# A minibinder against bacteriophage lambda head decoration protein D

On head decoration protein D of bacteriophage lambda, this 78-residue helical minibinder covers a hydrophobic patch bordered by arginines and a threonine-rich loop.

Target sequence: MSASFSRTSYVVKEIIAGDFPLVTRPGVLAAGQNLTRGAVLGRVTATGKLVLSVAAATDGSGTPFAILADEEADASAADVGVTSYLTGQFLARNLTFGAGHTADSTRDALRLLSIHI

Starting binder: SVEEVIERNRENIEFFSELPEEMIPIYKRKQLLYSFFDLTEIINQMEEAAGGEKIYDKDYFRLLEVRGEIEEQLEAMQ

Structure prediction before any mutation:
Amino acid sequence: MSASFSRTSYVVKEIIAGDFPLVTRPGVLAAGQNLTRGAVLGRVTATGKLVLSVAAATDGSGTPFAILADEEADASAADVGVTSYLTGQFLARNLTFGAGHTADSTRDALRLLSIHI
Amino acid sequence: SVEEVIERNRENIEFFSELPEEMIPIYKRKQLLYSFFDLTEIINQMEEAAGGEKIYDKDYFRLLEVRGEIEEQLEAMQ
């Protein structure tokens, strides 16, 4: 069963907060990633593929770019198509940050990119 | 290659044909800003590698040119 259920407080972790307009776009989660909804994604400059944003990354993905929308995205064995939020307002405590990133350390950079946390 | 990076960023900036009209400015501004930072990181890496010496690489000048065009578009949106 993979039903789109009405939200309830005990079933679905809510990441969206407030009325800031949401823009979603399809993208590719790079092979080797296994992530869930709310992961803060960076984009690899050379390939355009998405990964969990790690602050120490030097391939362009160290800069947060988007928020993973899919409930689960398992790219362990191969690239997978995903949907991500490119803009919006989100509950910072329900997001997953890669190593070296926190809500506090990324808030200003994300705000510039129309991602409010 | 530098041209592949530039083209990928351009394609992302212009990928708005399926967005509602009211969302296009928000999306486009985000993509322009992101591209500015993306290209700036490459530019900074080239400058650091040169150690303060003059750079003659035409890819470097191409990046400066494209970043300048992005900056102009951002200014026009304000």

The target's Val23, Phe65, Leu86 and Leu113 form the patch, with Arg25, Arg43 and the Thr45 loop alongside. The binder lays helix 2 across the patch, while helix 1 reaches the loop. Structures and outcomes alike are computed, so every verdict rests on a modelled interface rather than an experiment. Each round edits the running best, initially the starting binder, and is judged against it.

## The binder's first loop and the target's polar rim

Round 1 combines F16Y with I70V and scores far below the start. Neither the binder's Phe16, in the first loop, nor its Ile70, in helix 3, holds a steady target contact. The variant cannot be placed reliably, and the contacts do not explain why.

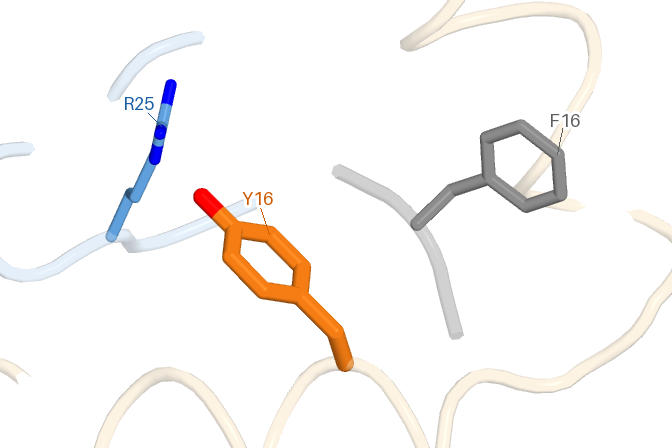
F16Y beside target Arg25, with the old side chain gray, the new one orange and the target blue. Each close-up shows one of several predicted models, with close polar atoms joined by dashes; the text follows the consensus of the predictions, so the two can differ.

In round 2, L33I and D38N are predicted to be strongly deleterious. On helix 2, Leu33 grazes target Leu112 and Leu113, while Asp38 forms a salt bridge with target Arg43 and a hydrogen bond to Thr45. Asparagine lacks the negative charge, which may be why no dependable pose emerges.

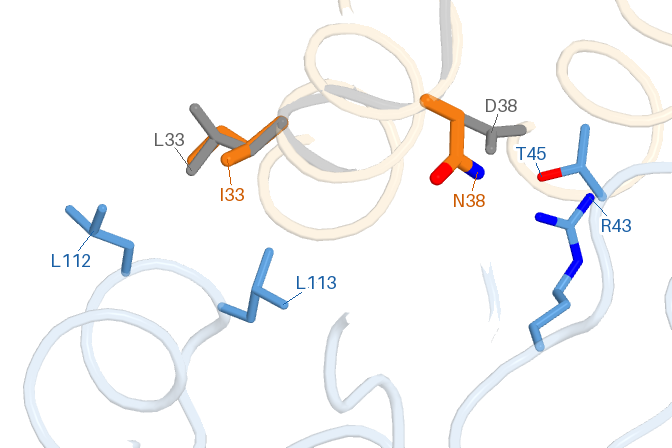
L33I and D38N laid onto the earlier pose, with target Arg43, Thr45, Leu112 and Leu113.

Round 3 tries R8Y and I26T, which underperform badly in silico. Arg8, on helix 1, hydrogen-bonds to the backbone of target Thr45 and Ala46, and Ile26, on helix 2, brushes target Phe20, Thr87 and Ser114. The new placement is uncertain, but tyrosine probably cannot mimic arginine's flexible hydrogen-bond donor.

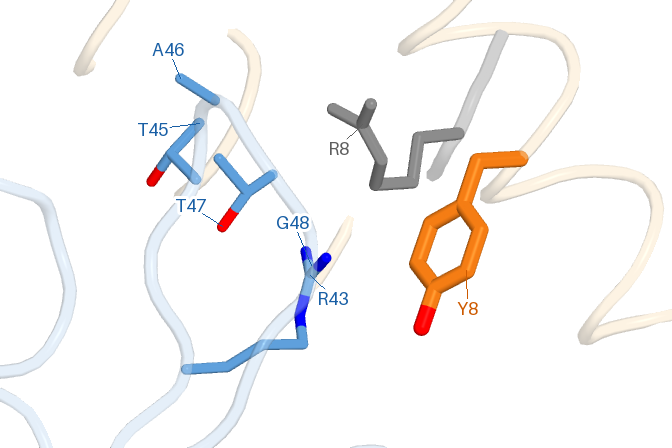
R8Y with target Arg43 and the loop from Thr45 to Gly48.

## Helix 2 over the hydrophobic patch

I26L and L33Q, in round 4, are expected to reduce affinity sharply. Both original side chains touch the target only lightly, yet the variant finds no convincing pose. Polar glutamine may suit the target's leucines poorly, or either edit may disturb the binder's own packing.

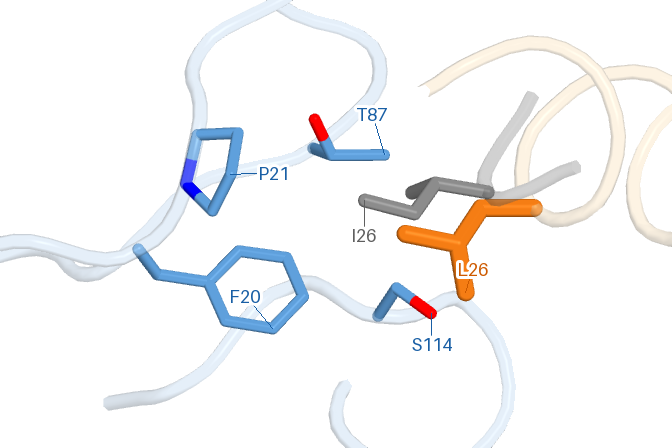
I26L near target Phe20, Pro21, Thr87 and Ser114.

Round 5 introduces K30R and K58P and scores far above the start, so both edits pass into the running best. Like the lysine before it, binder Arg30 hydrogen-bonds to the backbone of target Phe65, Leu86 and Leu113 and rests against those leucines. Its broad guanidinium group may fit the backbone oxygens better. Position 58, in helix 3, has no steady target contact before or after, although proline could contribute by stiffening the binder.

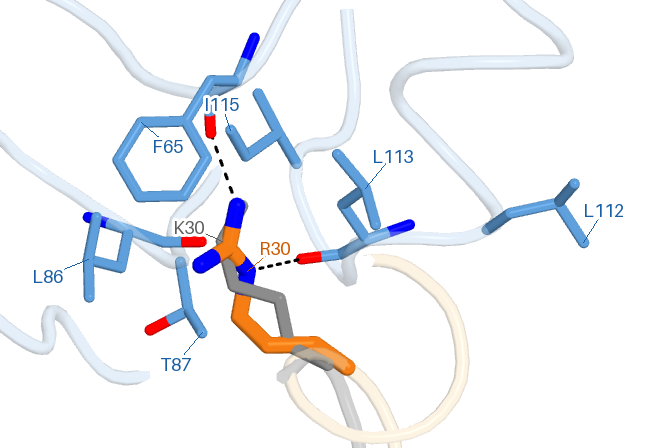
K30R among target Phe65, Leu86 and Leu113.

Round 6, with R30K and Y34D, falls far below the new running best in silico. Binder Tyr34 lies against target Arg43, Phe65 and Leu113, and aspartate replaces its ring with a short, charged group ill suited to hydrophobic neighbors. That and the return to lysine could both explain the unresolved pose.

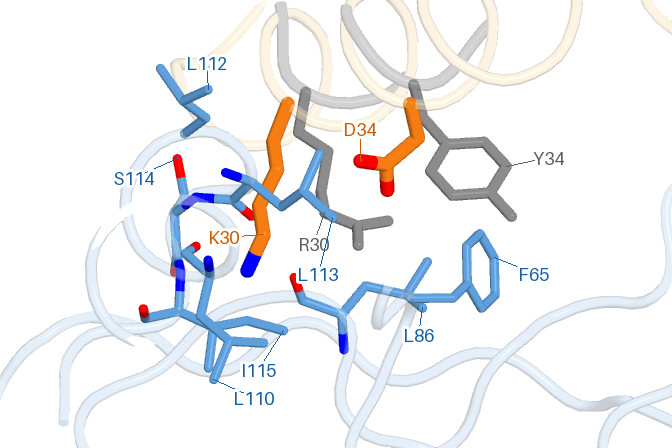
R30K and Y34D laid onto the earlier pose, with target Phe65, Leu86 and Leu113.

## The strand bearing target Val23 and Arg25

For round 7, N12R and Y27M are predicted to be deleterious. Asn12, on helix 1, skims target Arg25 and Arg43, whereas arginine there makes no lasting contact, perhaps because like charges repel. Binder Met27 keeps the tyrosine's packing against target Val23 and Leu86 but loses its hydrogen bond to Arg25. A new contact between binder Met23 and target Thr87 apparently does not compensate.

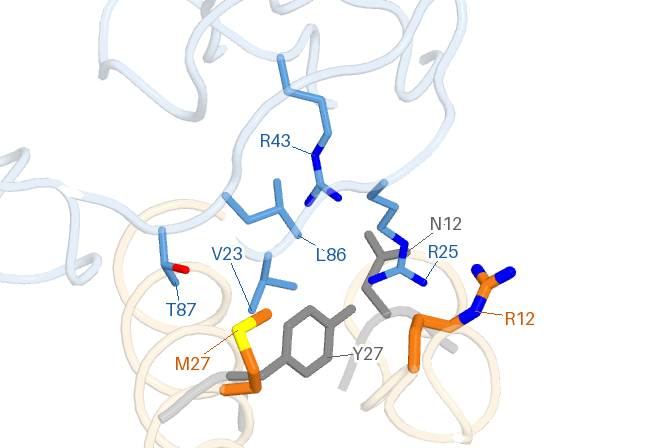
N12R and Y27M with target Val23, Arg25, Arg43, Leu86 and Thr87.

Round 8 pairs F15N with I70V and outperforms the running best in silico, so both are carried forward. Binder Phe15 has no steady contact at this stage, while Asn15 hydrogen-bonds through its backbone to target Arg25, possibly because asparagine lets the loop settle differently. Binder Val70 still makes no steady contact, and its acceptance here points suspicion at F16Y in round 1. Elsewhere, binder Arg8 loses its bond to target Ala46, and binder Tyr27 leaves target Leu86.

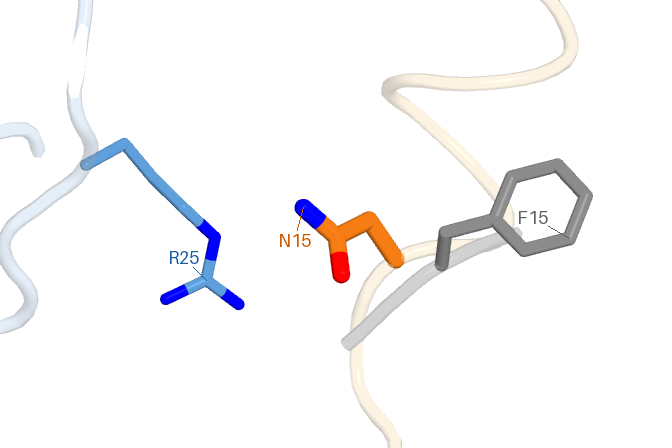
F15N beside target Arg25.

## The central patch and its flanks

R30K and Y34N, in round 9, score far below the running best. Binder Tyr34 now adds a hydrogen bond to the backbone of target Thr63 to its ring packing. Asparagine is probably too short for either job, though the pose is unreliable and lysine may share the blame.

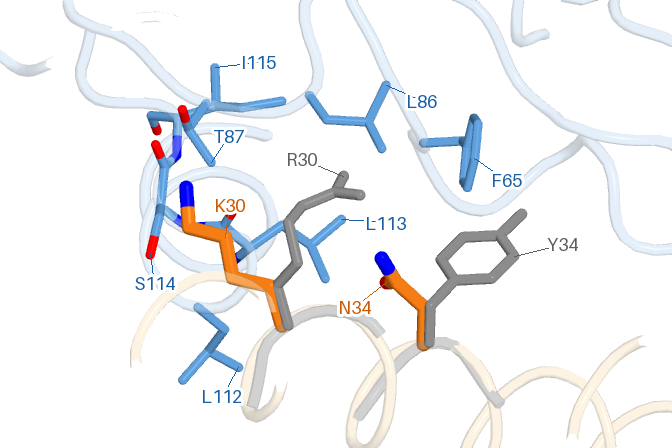
R30K and Y34N laid onto the earlier pose, with target Phe65, Leu86 and Leu113.

In round 10, R30K with L33Q is expected to reduce affinity greatly. Binder Leu33 sits against target Leu112 in the running best, a nonpolar pairing that glutamine would plausibly weaken. As in round 4, no clear pose emerges, and glutamine's share cannot be separated out.

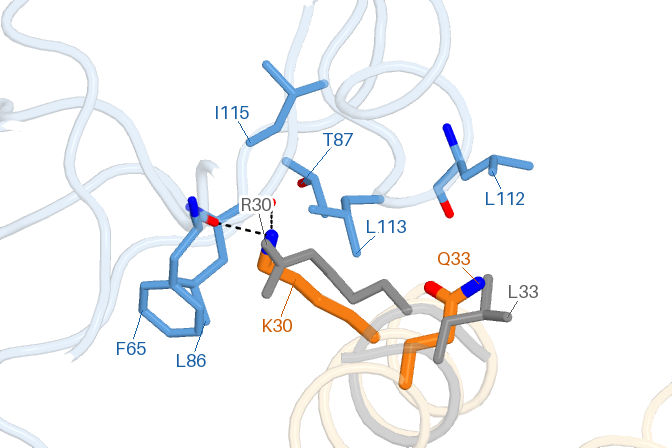
R30K and L33Q with target Phe65, Leu86, Leu112 and Leu113.

Round 11 places V5S and R8Y in helix 1 and underperforms by a wide margin in silico. Binder Val5 packs against target Thr45, which serine hardly reaches. Binder Arg8 bonds to the backbone of target Thr45 and Thr47, whereas tyrosine leans on target Arg43 instead. Hydrogen bonds from binder Asn9 to target Arg43 and from binder Gln45 to target Thr58 also vanish, suggesting that this whole edge loosens.

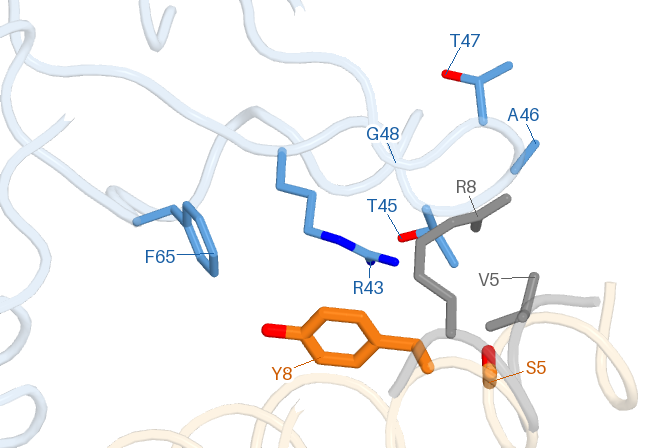
V5S and R8Y with target Arg43, Phe65 and the Thr45 loop.

Y27W and Y34F, the edits of round 12, are predicted to be highly deleterious. Binder Trp27 retains contact with target Val23 and Arg25 and adds Leu86. Binder Phe34 preserves the ring packing but lacks the hydroxyl that bonds to target Thr63. That missing bond is a plausible cause, although tryptophan's bulk may also cost something.

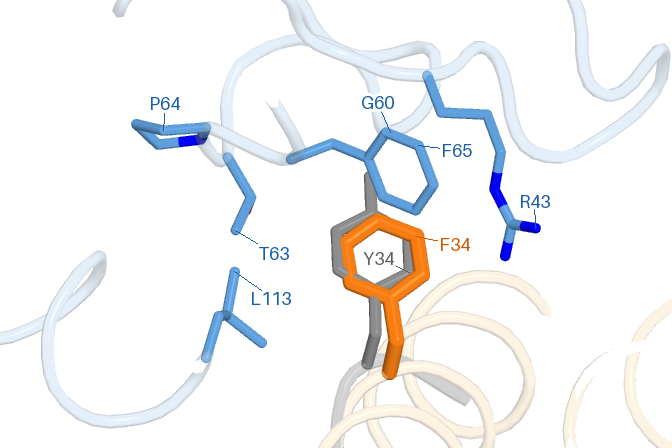
Y34F with target Arg43, Thr63, Phe65 and Leu113.

Round 13 applies R30K and Y34D to the current running best and scores far below it. The binder adopts a different pose, with its Lys30 forming a salt bridge to target Asp70 and touching Gly81 and Val82. Binder Asp34 lies unfavorably near that same negative charge. Both positions have abandoned their original partners.

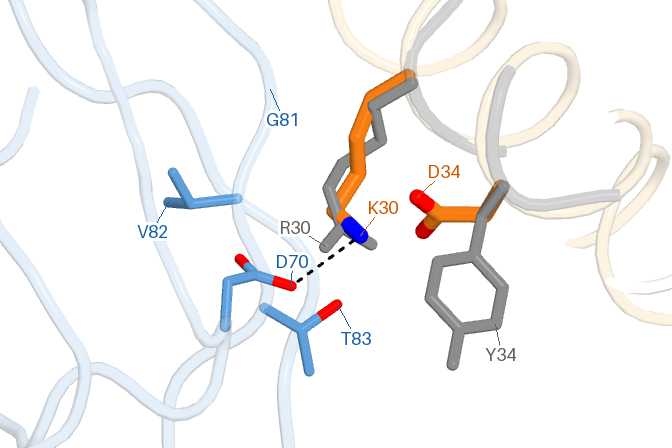
R30K and Y34D, with the old binder laid onto the new pose, near target Asp70, Gly81 and Val82.

With N9H and L19V, round 14 is expected to reduce affinity substantially. Histidine loses the hydrogen bond from binder Asn9 to target Arg43, while binder Val19, in the loop, still meets target Val23 as leucine does. The lost bond may matter more than new contacts from binder Ser17 and Met23.

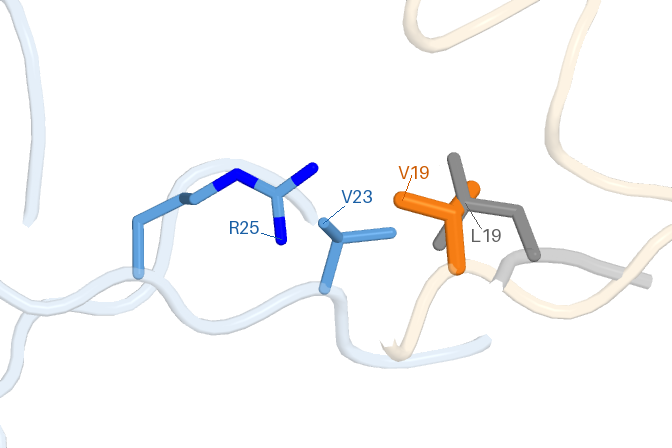
L19V beside target Val23 and Arg25.

## Around target Arg43 and Phe65

Round 15 brings N15Q and Y34D, which underperform severely in silico. Glutamine could in principle keep the backbone bond from binder position 15 to target Arg25, but there is no trustworthy pose to check. Losing the ring and hydroxyl of binder Tyr34 seems the likelier cause.

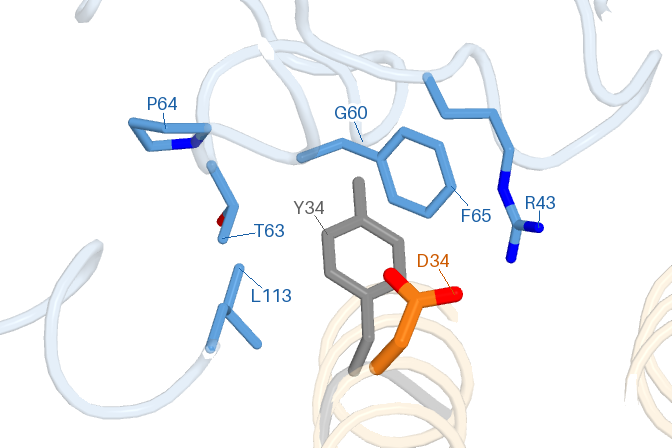
Y34D laid onto the earlier pose, with target Arg43, Thr63, Phe65 and Leu113.

In round 16, Y34I and D38N score far below the running best. Both original residues engage target Arg43, one with a ring and the other with a charge. The variant has no settled placement, perhaps because isoleucine and asparagine supply neither.

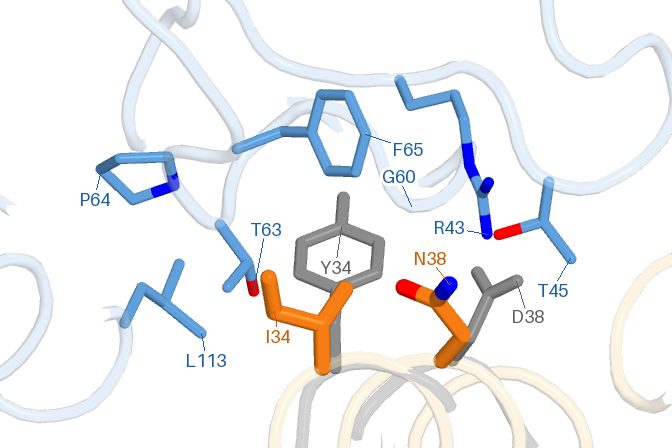
Y34I and D38N laid onto the earlier pose, with target Arg43, Thr45, Thr63 and Phe65.

R8W and Y34Q are predicted to be strongly deleterious in round 17. Binder Trp8 rests on target Arg43 instead of bonding to the Thr45 loop, and binder Gln34 keeps only target Phe65 among the tyrosine's partners. Binder Val5 and Leu33 lose their packing too, and new hydrogen bonds from binder Glu41 to target Thr45 and Gly60 appear insufficient.

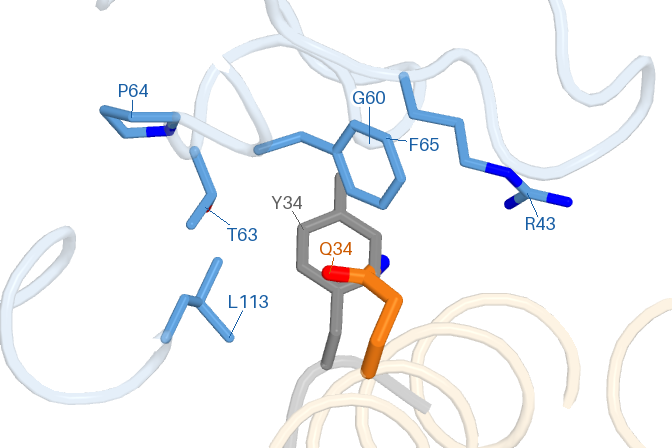
Y34Q with target Arg43, Thr63, Phe65 and Leu113.

Round 18 joins R30K to E47R and scores far lower than the running best. Binder Lys30 keeps arginine's backbone partners, and position 47, on helix 2, has no steady target contact either way. The contacts leave the drop unexplained, though poorer lysine geometry or added positive charge could contribute.

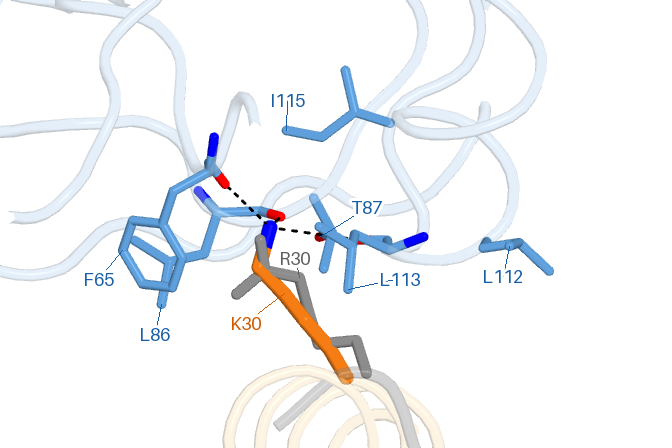
R30K among target Phe65, Leu86 and Leu113.

In round 19, N15F and R30K are expected to reduce affinity steeply. They replace the binder residues that bond to target Arg25 and to the backbone of the patch, and the pose becomes uncertain. Binder Pro58 and Val70 remain, suggesting that they alone cannot sustain the earlier gains.

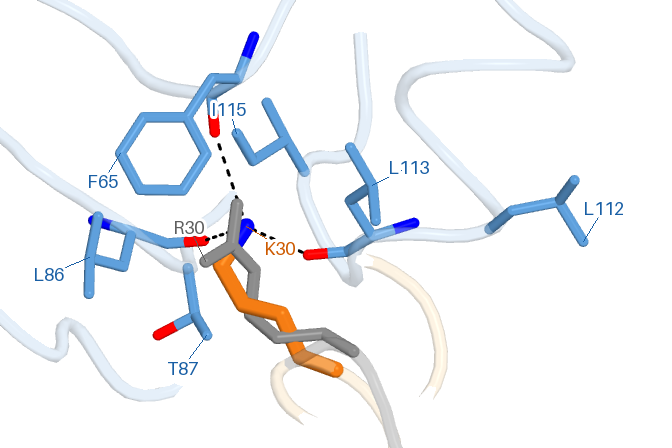
R30K with target Phe65, Leu86, Thr87 and Leu113.

## What the target wants from a binder

The overall best is the round 8 design, which carries F15N, K30R, K58P and I70V. It scores far above the start, and its interface is predicted with confidence.

Final binder: SVEEVIERNRENIENFSELPEEMIPIYKRRQLLYSFFDLTEIINQMEEAAGGEKIYDPDYFRLLEVRGEVEEQLEAMQ

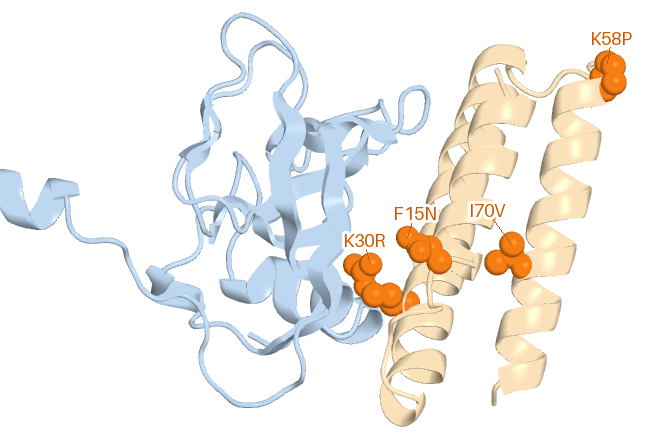
The final complex, with the target pale blue, the binder pale orange and side chains that differ from the start as orange spheres.

Because edits come in pairs, each residue's role is an inference. On helix 2, the predictions favor arginine at 30 to bond with the backbone of target Phe65, Leu86 and Leu113. They also favor tyrosine at 34 to cover the patch and reach target Thr63, and aspartate at 38 to pair with target Arg43. Binder Tyr27 and Leu33 supply the surrounding packing.

At the rim, the predictions favor binder Val5 and Arg8 against the target's Thr45 loop, binder Asn9 beside target Arg43, and binder Asn15 and Leu19 facing target Arg25 and Val23. They disfavor variants with aromatic rings at binder position 8, lysine at 30, glutamine at 33, a neutral amide at 38, or any tested replacement for Tyr34. Hydrophobic coverage appears to serve this target best when well-placed hydrogen bonds, especially to its backbone, come with it.